Mutating a nanobody against Clostridium Cmr5

A protein surface rich in charged and polar side chains is awkward to bind. Water already satisfies these groups, so a binder must replace the hydrogen bonds it displaces, match both positive and negative charges, and find some nonpolar surface to cover. The site considered here, made of helices and neighboring loops, poses this problem. It belongs to the CRISPR type III-B/RAMP module-associated protein Cmr5 from Clostridium.

Target sequence, possibly one domain of the protein: MDNKSRIIDLNRKRAITSYINLKRFLKDCNINDNNKKRMRSCCRKLPLLIKNNGLLNTLNFIKEKDNGKNEFSYLYSWIEDWLNRIEDDHGGDIIKKLVTLDNSGYYIYTKEAIQISIWYKRHAESMIAEAM

Starting nanobody: QVQLQESGGGLVQAGESLRLSCAASGGTDRLYEMGWFRQAPGKEREFVASIRWVSGNTYAMDFVKGRFTISRDNSKNTLYLQMNSLKPEDTAVYYCAASLNVRLSTRPEDFNYWGQGTQVTVSS

Predicted starting complex, target first:
């Protein structure tokens, strides 16, 4: 399998994973309309938040708002689970991982987070109405 | 209600292999994690391995790494546990479990649905 095929496969996997995650969030009976509205807002801002403030700061911000049951709980868990694929650290604490990485490792994780967050933004805009 | 049905247990000799299956039905579109726990006589239920249902990421306890492999078949909504190089200490009732919790967990209390269990007995 050549590098071009691997890049296309990864981007497709980003798109599918983010789509399924958002779809399940929207079907959760414990998620109200305000949760959905805030998820849309968060997803739209996410790529720029990571780019401007850094991955670690963005994850800490999300975790501060995470109460175990809300949109921030979902978003944090989705990003953590996805990033843990990079070194097969399944089940790992992503914040602990990031603080131990050297600069090149941190850059790899940040780039990947931006890539999947672009898909979350795109899906949220199409799947969640801006509703009044 | 999610329903889970294990199969594939039995009696084997040390060093042999077994493959456990867990068929899931009824509202599986909201599951975030499926996994295997085991309970030996007189012991508490312990986590063995799990898979994140959307991403496919797997996690297994150190005591089974290299010997047990968890996998899934999404077309059949089925979870598998391939158990190789079985030891007498692997003797237990094996339970399939599923969670609606988006957070990964290895604790039994965080799993919402359970199968009835399948016995695995490994003789020396």
């Amino acid at each position: 399998m050549d590098n071009k095929s691997r890049i296309i496969d990864l981007n497709r996997k980003r798109a599918i994973t983010s789509y399924i995650n958002l779809k399940r969030f929207l079907k959760d009976c414990n998620i109200n309309d305000n949760n959905k509205k805030r998820m849309r807002s968060c997803c739209r801002k996410l790529p720029l938040l990571i780019k401007n403030n850094g991955l670690l700061n963005t994850l800490n911000f999300i975790k501060e708002k995470d109460n175990g049951k809300n949109e921030f709980s979902y978003l944090y868990s989705w990003i953590e689970d996805w990033l843990n694929r990079i070194e097969d650290d399944h089940g790992g604490d992503i914040i602990k991982k990031l603080v131990t990485l050297d600069n090149s490792g941190y850059y790899i994780y940040t780039k990947e987070a931006i890539q999947i967050s672009i898909w979350y933004k795109r899906h949220a805009e199409s799947m969640i109405a801006e509703a009044m | 209600q999610v329903q889970l049905q294990e199969s594939g247990g039995g009696l084997v000799q040390a060093g042999e292999s077994l493959r456990l299956s867990c068929a899931a039905s009824g509202g599986t579109d909201r599951l975030y994690e499926m996994g295997w726990f085991r309970q030996a006589p007189g012991k508490e239920r312990e986590f063995v391995a799990s898979i994140r249902w959307v991403s496919g990421n797997t996690y297994a306890m150190d005591f089974v790494k290299g010997r047990f492999t968890i996998s899934r078949d999404n077309s059949k909504n089925t979870l598998y546990l391939q158990m190789n190089s079985l030891k007498p200490e692997d003797t237990a009732v094996y339970y399939c479990a599923a969670s609606l919790n988006v957070r990964l967990s290895t604790r039994p209390e965080d799993f919402n649905y359970w199968g009835q269990g399948t016995q695995v007995t490994v003789s020396s």

Residues are numbered sequentially along each chain, not by an antibody scheme, and the nanobody's binding loops are called CDR1, CDR2 and CDR3. Each trial mutates the working design, the best nanobody so far, and is judged against it. All structures and outcomes are computed predictions, not laboratory measurements.

1. Y32R+S55N changes CDR1 Tyr32, which rests against target Arg24 and Tyr74, and CDR2 Ser55, which grazes target Asp81. The pair is predicted to be very harmful, and no reliable binding geometry emerges. A new positive charge beside target Arg24 is a plausible cause, though the two mutations cannot be separated.

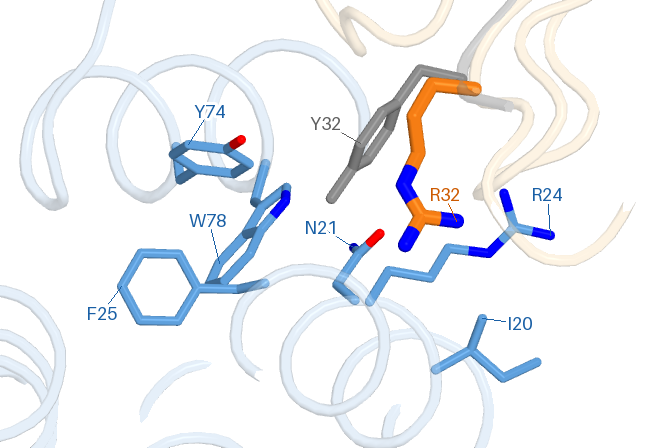
Y32R, overlaid on the earlier pose near target Arg24 and Tyr74, with the old side chain gray, the new one orange and target residues blue. These views use one predicted model apiece and draw its polar contacts as dashes; the discussion ignores those that don't recur across predictions.

2. Y32W+S55T enlarges the ring that meets target Arg24 and Tyr74 and adds a methyl group to the serine near target Asp81. Predicted affinity decreases sharply, and the nanobody's placement becomes uncertain. Aromatic character alone may not suffice at position 32, or the branched threonine may disturb CDR2.

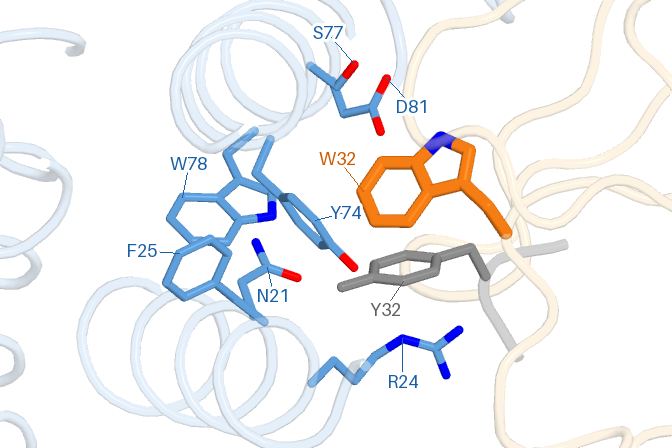
Y32W among target Arg24, Tyr74 and Trp78.

3. W53Y+V54I alters two CDR2 neighbors: Trp53 only brushes target Arg24, while Val54 lies against target Ile20 and Arg24. The change is computed to be favorable and enters the working design. Tyr53 has no lasting contact, and Ile54 stays against target Arg24. Elsewhere, binder Tyr59 reaches target Gly92, binder Arg103 meets target Ser73, and binder Val102 gains a backbone hydrogen bond to target Ser77. A modest reshaping of CDR2 may let the whole interface settle more closely.

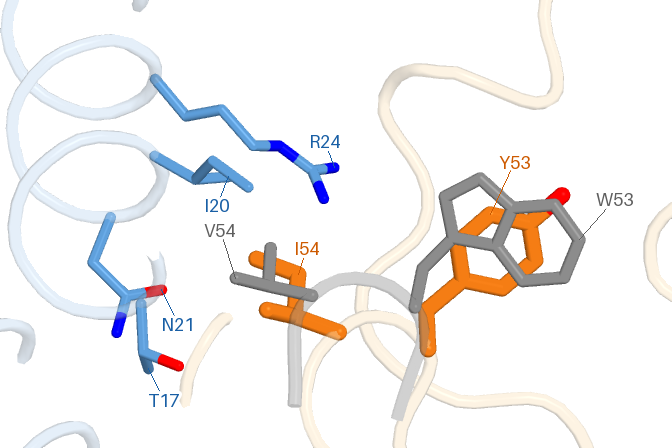
W53Y+V54I beside target Ile20, Asn21 and Arg24.

4. L31K+V102F replaces CDR1 Leu31, whose backbone hydrogen-bonds to target Arg24, and CDR3 Val102, which sits on target Ser73 and Tyr74 and bonds to Ser77. This is predicted to destabilize the complex greatly, leaving no dependable contacts to inspect. Phenylalanine may be too bulky for the valine's place, and lysine brings positive charge near target Arg24.

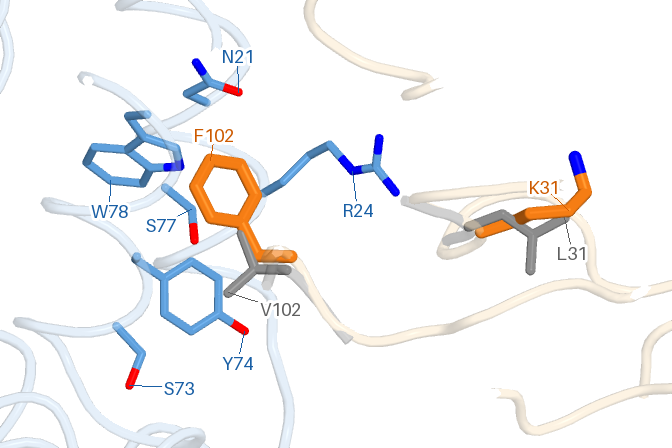
L31K+V102F, overlaid on the earlier pose, with target Arg24, Ser73 and Tyr74.

5. Y32T+L104D removes the ring lying on target Arg24 and puts an acid in place of CDR3 Leu104, which touches target Gly92. The result is computed to be strongly unfavorable, with no clear docking arrangement. Threonine probably covers less surface than tyrosine, while aspartate may be repelled by target Glu80 and Asp81.

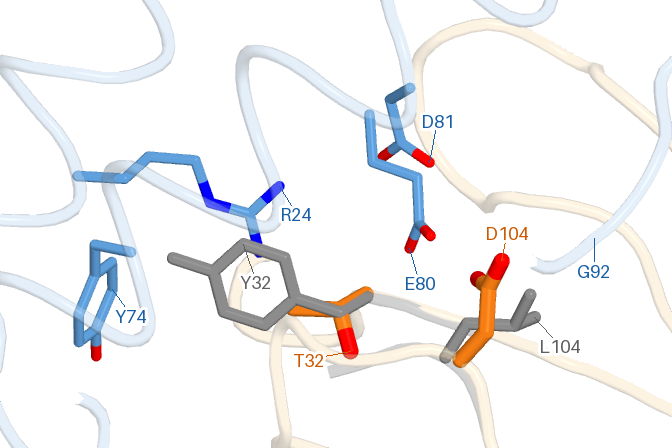
Y32T+L104D, overlaid on the earlier pose, with target Arg24, Glu80 and Gly92.

6. R30G+R103M takes away two binder arginines. CDR1 Arg30 bonds through its backbone to target Arg24, and CDR3 Arg103 forms a salt bridge with target Asp66 while touching Ser73. Predicted affinity decreases steeply, and the complex is poorly defined. Methionine cannot form that salt bridge, and glycine may loosen the CDR1 backbone.

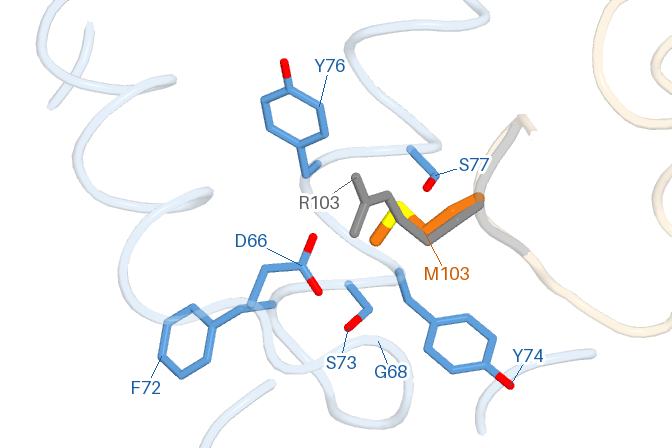
R103M, overlaid on the earlier pose, near target Asp66 and Ser73.

7. I54Y+V102M enlarges two branched hydrophobic residues, Ile54 against target Arg24 and Val102 against target Ser73 and Tyr74. Together they are predicted to be highly harmful. No trustworthy pose remains, but one reasonable inference is that at least one of these positions needs a compact side chain.

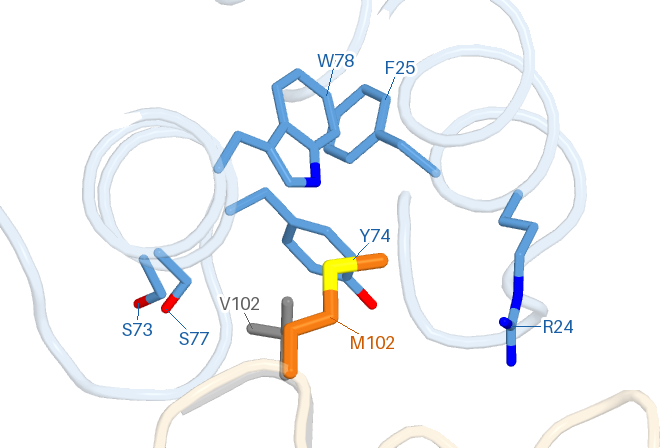
V102M, overlaid on the earlier pose, near target Ser73, Tyr74 and Ser77.

8. L31Y+R52L changes Leu31, with its backbone bond to target Arg24, and CDR2 Arg52, the salt-bridge partner of target Asp81. The pair is predicted to destabilize the complex severely, and the nanobody finds no convincing position. Leucine cannot balance the aspartate's charge, which may explain the loss, although the new CDR1 ring could also contribute.

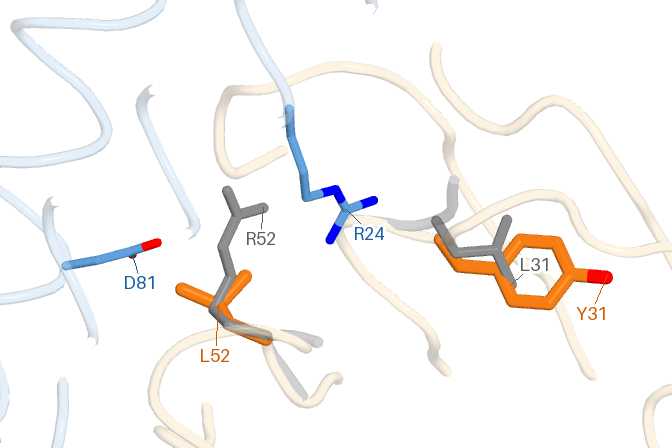
L31Y+R52L, overlaid on the earlier pose, with target Arg24 and Asp81.

9. Y32W+R52V swaps the tyrosine on target Arg24 for tryptophan and the arginine paired with target Asp81 for valine. This is computed to be very unfavorable and yields no reliable interface. Tryptophan at 32 and an uncharged residue at 52 have each now fared badly in two combinations, which casts suspicion on both without isolating either.

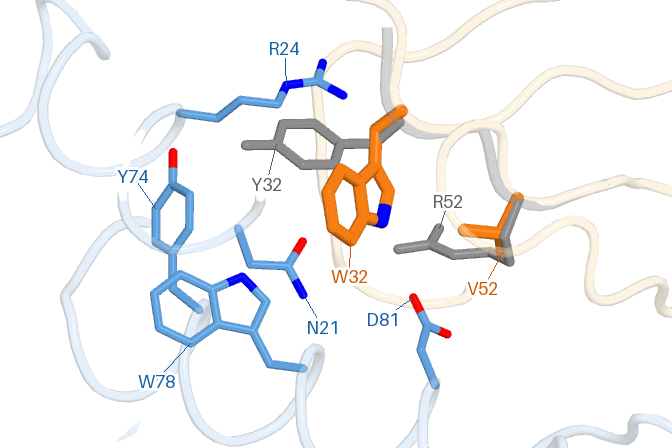
Y32W+R52V, overlaid on the earlier pose, with target Arg24, Tyr74 and Asp81.

10. Y32E+I54W mutates two side chains that lie against target Arg24. Predicted affinity decreases greatly. Glu32 forms a salt bridge with that arginine and Trp54 rests on it, but the nanobody shifts, and binder Asp29, Arg30 and Leu31 lose their backbone hydrogen bonds to it. An attractive charge pair apparently cannot repay the loss of a well-arranged backbone network.

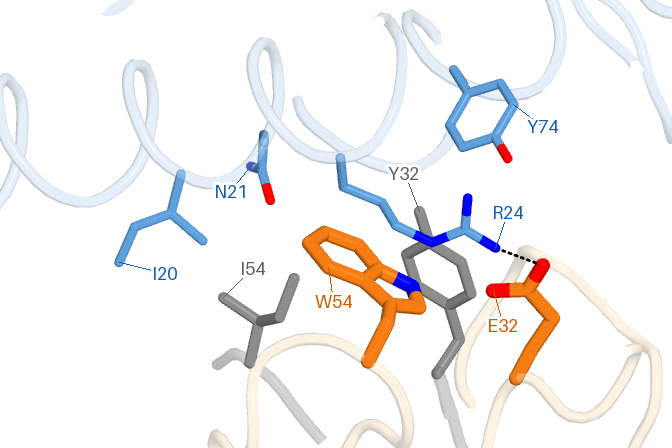
Y32E+I54W with target Ile20, Arg24 and Tyr74.

11. L31E+Y53W puts an acid at Leu31, whose backbone binds target Arg24, and restores tryptophan at Tyr53, which has no persistent contact. The combination is predicted to be very harmful, with no well-defined bound structure. Leucine may help shape CDR1 in a way glutamate cannot, and the larger ring may undo part of the gain from trial 3.

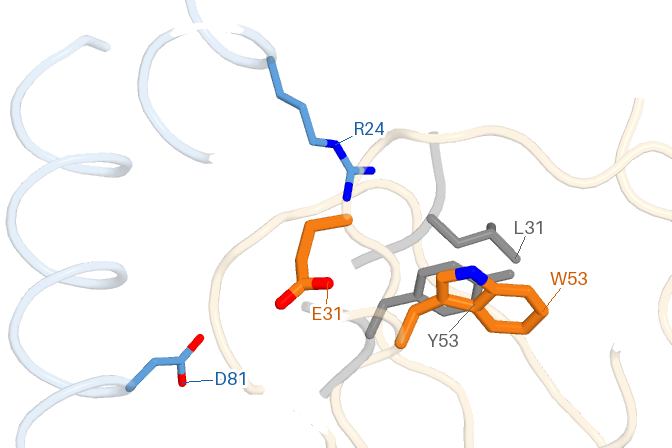
L31E+Y53W, overlaid on the earlier pose, with target Arg24 and Asp81.

12. E33Q+L104R neutralizes CDR1 Glu33, which makes no consistent contact, and gives a positive charge to position 104, where leucine touches target Gly92. Predicted affinity increases, and both mutations join the working design. Arg104 keeps the glycine contact and adds a salt bridge to target Glu80, while Gln33 remains unengaged. The new charge pair is the likeliest explanation, but removing an acid from a binder facing several target acids may also help.

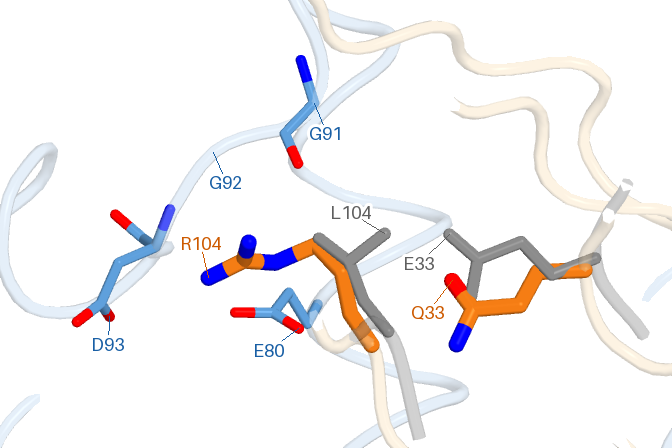
E33Q+L104R with target Glu80, Gly92 and Asp93.

13. I54D+N57E introduces two acids into CDR2. Ile54 now contacts target Ile20 and Arg24, while Asn57 hydrogen-bonds to the backbone of target Asp81 and leans on Asn84. The change is computed to be strongly unfavorable, and the binding mode becomes unclear. Aspartate probably suits the hydrophobic contact poorly, and glutamate lacks asparagine's hydrogen-bond donor and may repel target Asp81.

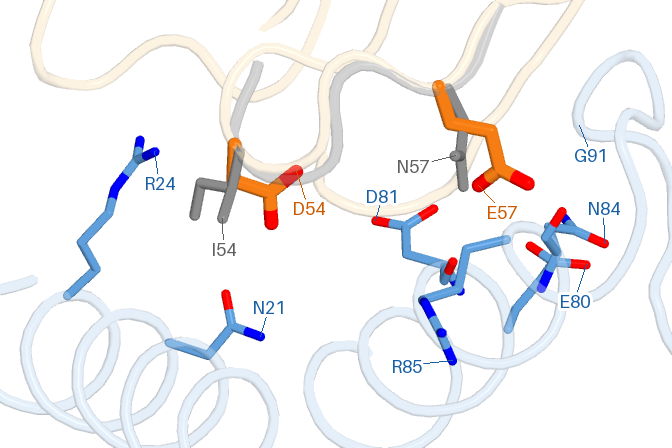
I54D+N57E, overlaid on the earlier pose, with target Arg24, Asp81 and Asn84.

14. Y53L+L100A trims CDR2 Tyr53 and CDR3 Leu100, neither of which holds a steady contact with the target. The pair is predicted to be helpful and is carried into the working design. Leu53 and Ala100 make no steady contact either, so direct interactions do not explain the gain.

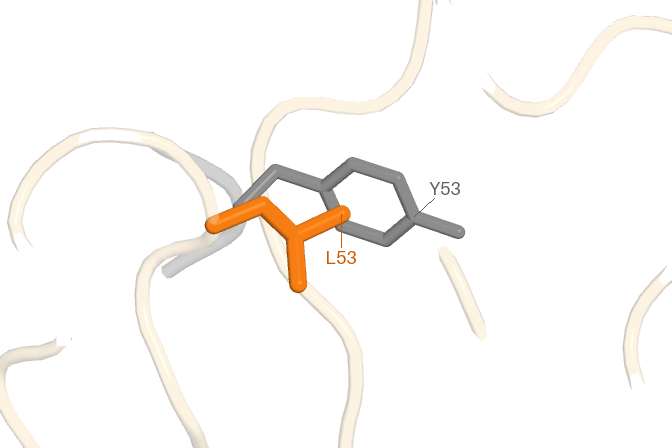
Y53L, with no target residue close enough to be drawn.

15. L31I+Y32R replaces Leu31, backbone-bonded to target Arg24, with its isomer, and Tyr32, lying on the same residue, with arginine. This is predicted to destabilize the complex greatly. In a shifted pose, Arg32 pairs with target Asp28, binder Arg30 bonds to target Asn30, and Ile31 is disengaged. Binder Asp29 loses its backbone bond to target Arg24, and the contacts around target Asp81 rearrange. As in trial 1, an arginine here may be incompatible with staying beside target Arg24.

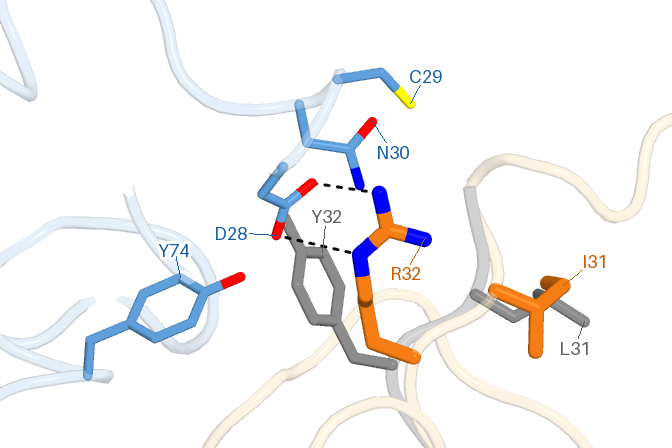
L31I+Y32R near target Asp28 and Asn30, with the old binder overlaid on the new pose.

16. V102T+R104Y alters two CDR3 residues. Val102 sits against target Ser73, Tyr74 and Ser77. Arg104 pairs with target Glu80, hydrogen-bonds to the backbone of target Gly91 and Gly92, and touches Asp93. Predicted affinity decreases sharply, and no credible pose is found. Tyrosine cannot reproduce the arginine's charged network, and threonine, though shaped like valine, may bury a hydroxyl where a methyl fits better.

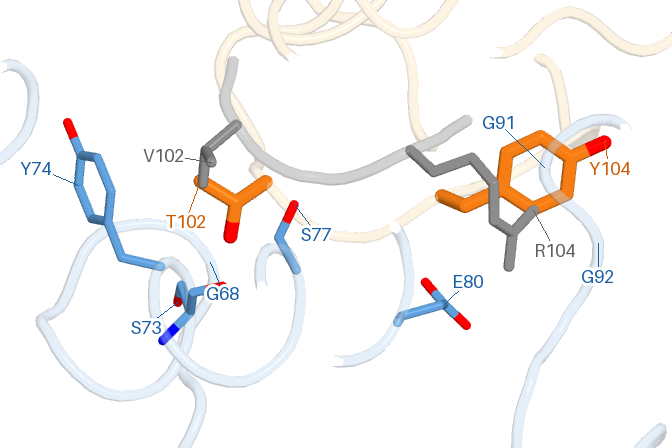
V102T+R104Y with target Ser73, Tyr74, Glu80 and Gly92.

17. R52E+N57D makes acids of Arg52, salt-bridged to target Asp81, and Asn57, bonded to that residue's backbone. The pair is predicted to be harmful and is not kept. The nanobody moves, so that Glu52 pairs with target Arg24 and Asp57 has no stable partner. Binder Tyr32 leaves target Arg24 for Asp28 and Asn30, and binder Asp29 and Leu31 lose their backbone bonds to that arginine. Repulsion from target Asp81 probably encourages the move.

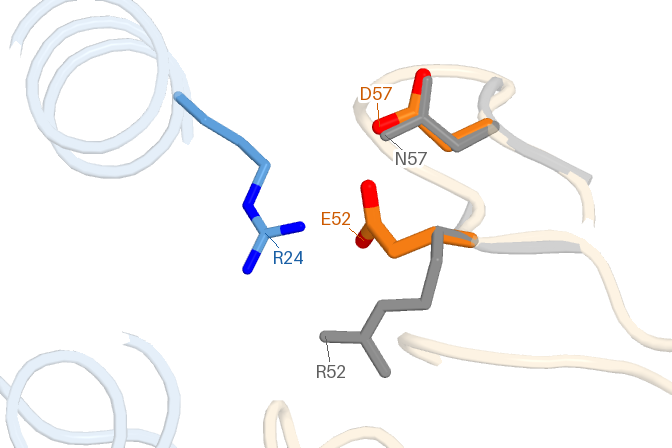
R52E+N57D near target Arg24, with the old binder overlaid on the new pose.

The best design is the working design from trial 14. It carries E33Q+W53L+V54I+L100A+L104R relative to the start, is computed to be far more favorable, and has a confidently predicted interface.

Final nanobody: QVQLQESGGGLVQAGESLRLSCAASGGTDRLYQMGWFRQAPGKEREFVASIRLISGNTYAMDFVKGRFTISRDNSKNTLYLQMNSLKPEDTAVYYCAASANVRRSTRPEDFNYWGQGTQVTVSS

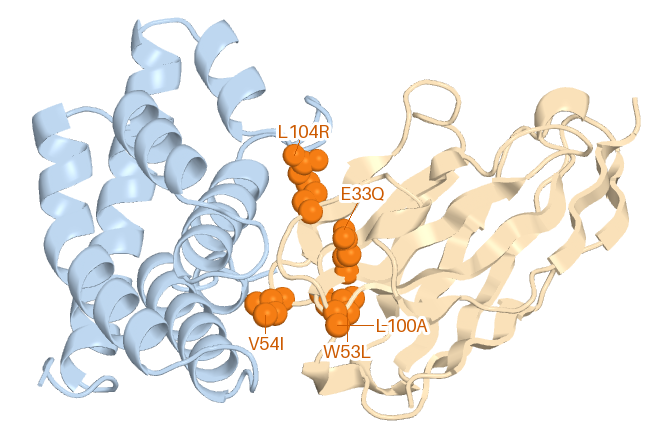
The final complex, with the target pale blue, the binder pale orange and side chains that differ from the start as orange spheres.

The predictions favor a binder that surrounds target Arg24 with backbone hydrogen bonds and uncharged side chains. Binder residues 29 to 31 supply the bonds, while Tyr32 and Ile54 supply the packing, with Ile54 also reaching target Ile20 and Asn21. A compact hydrophobic residue, binder Val102, suits the target helix at Ser73, Tyr74 and Ser77.

For the target's acids, the predictions favor arginine: binder Arg52 for target Asp81, binder Arg103 for target Asp66 despite nearby target Lys63, and binder Arg104 for target Glu80 and the adjacent glycine loop. Binder Asn57 adds a neutral hydrogen bond to the target backbone, and binder Tyr59 covers target Gly91. Smaller side chains are welcome at binder positions 53 and 100, for reasons the contacts do not reveal.

The predictions disfavor variants that replace binder Leu31 or Tyr32, put large rings at 54, enlarge or add polarity to 102, remove the salt-bridging arginines, or place acids at 52, 54, 57 or 104. Because every mutation comes with a partner, these preferences remain inferences. Here a new salt bridge accompanies a predicted gain when it adds to the existing interface, and a loss when the nanobody shifts and gives up CDR1 backbone bonds to target Arg24.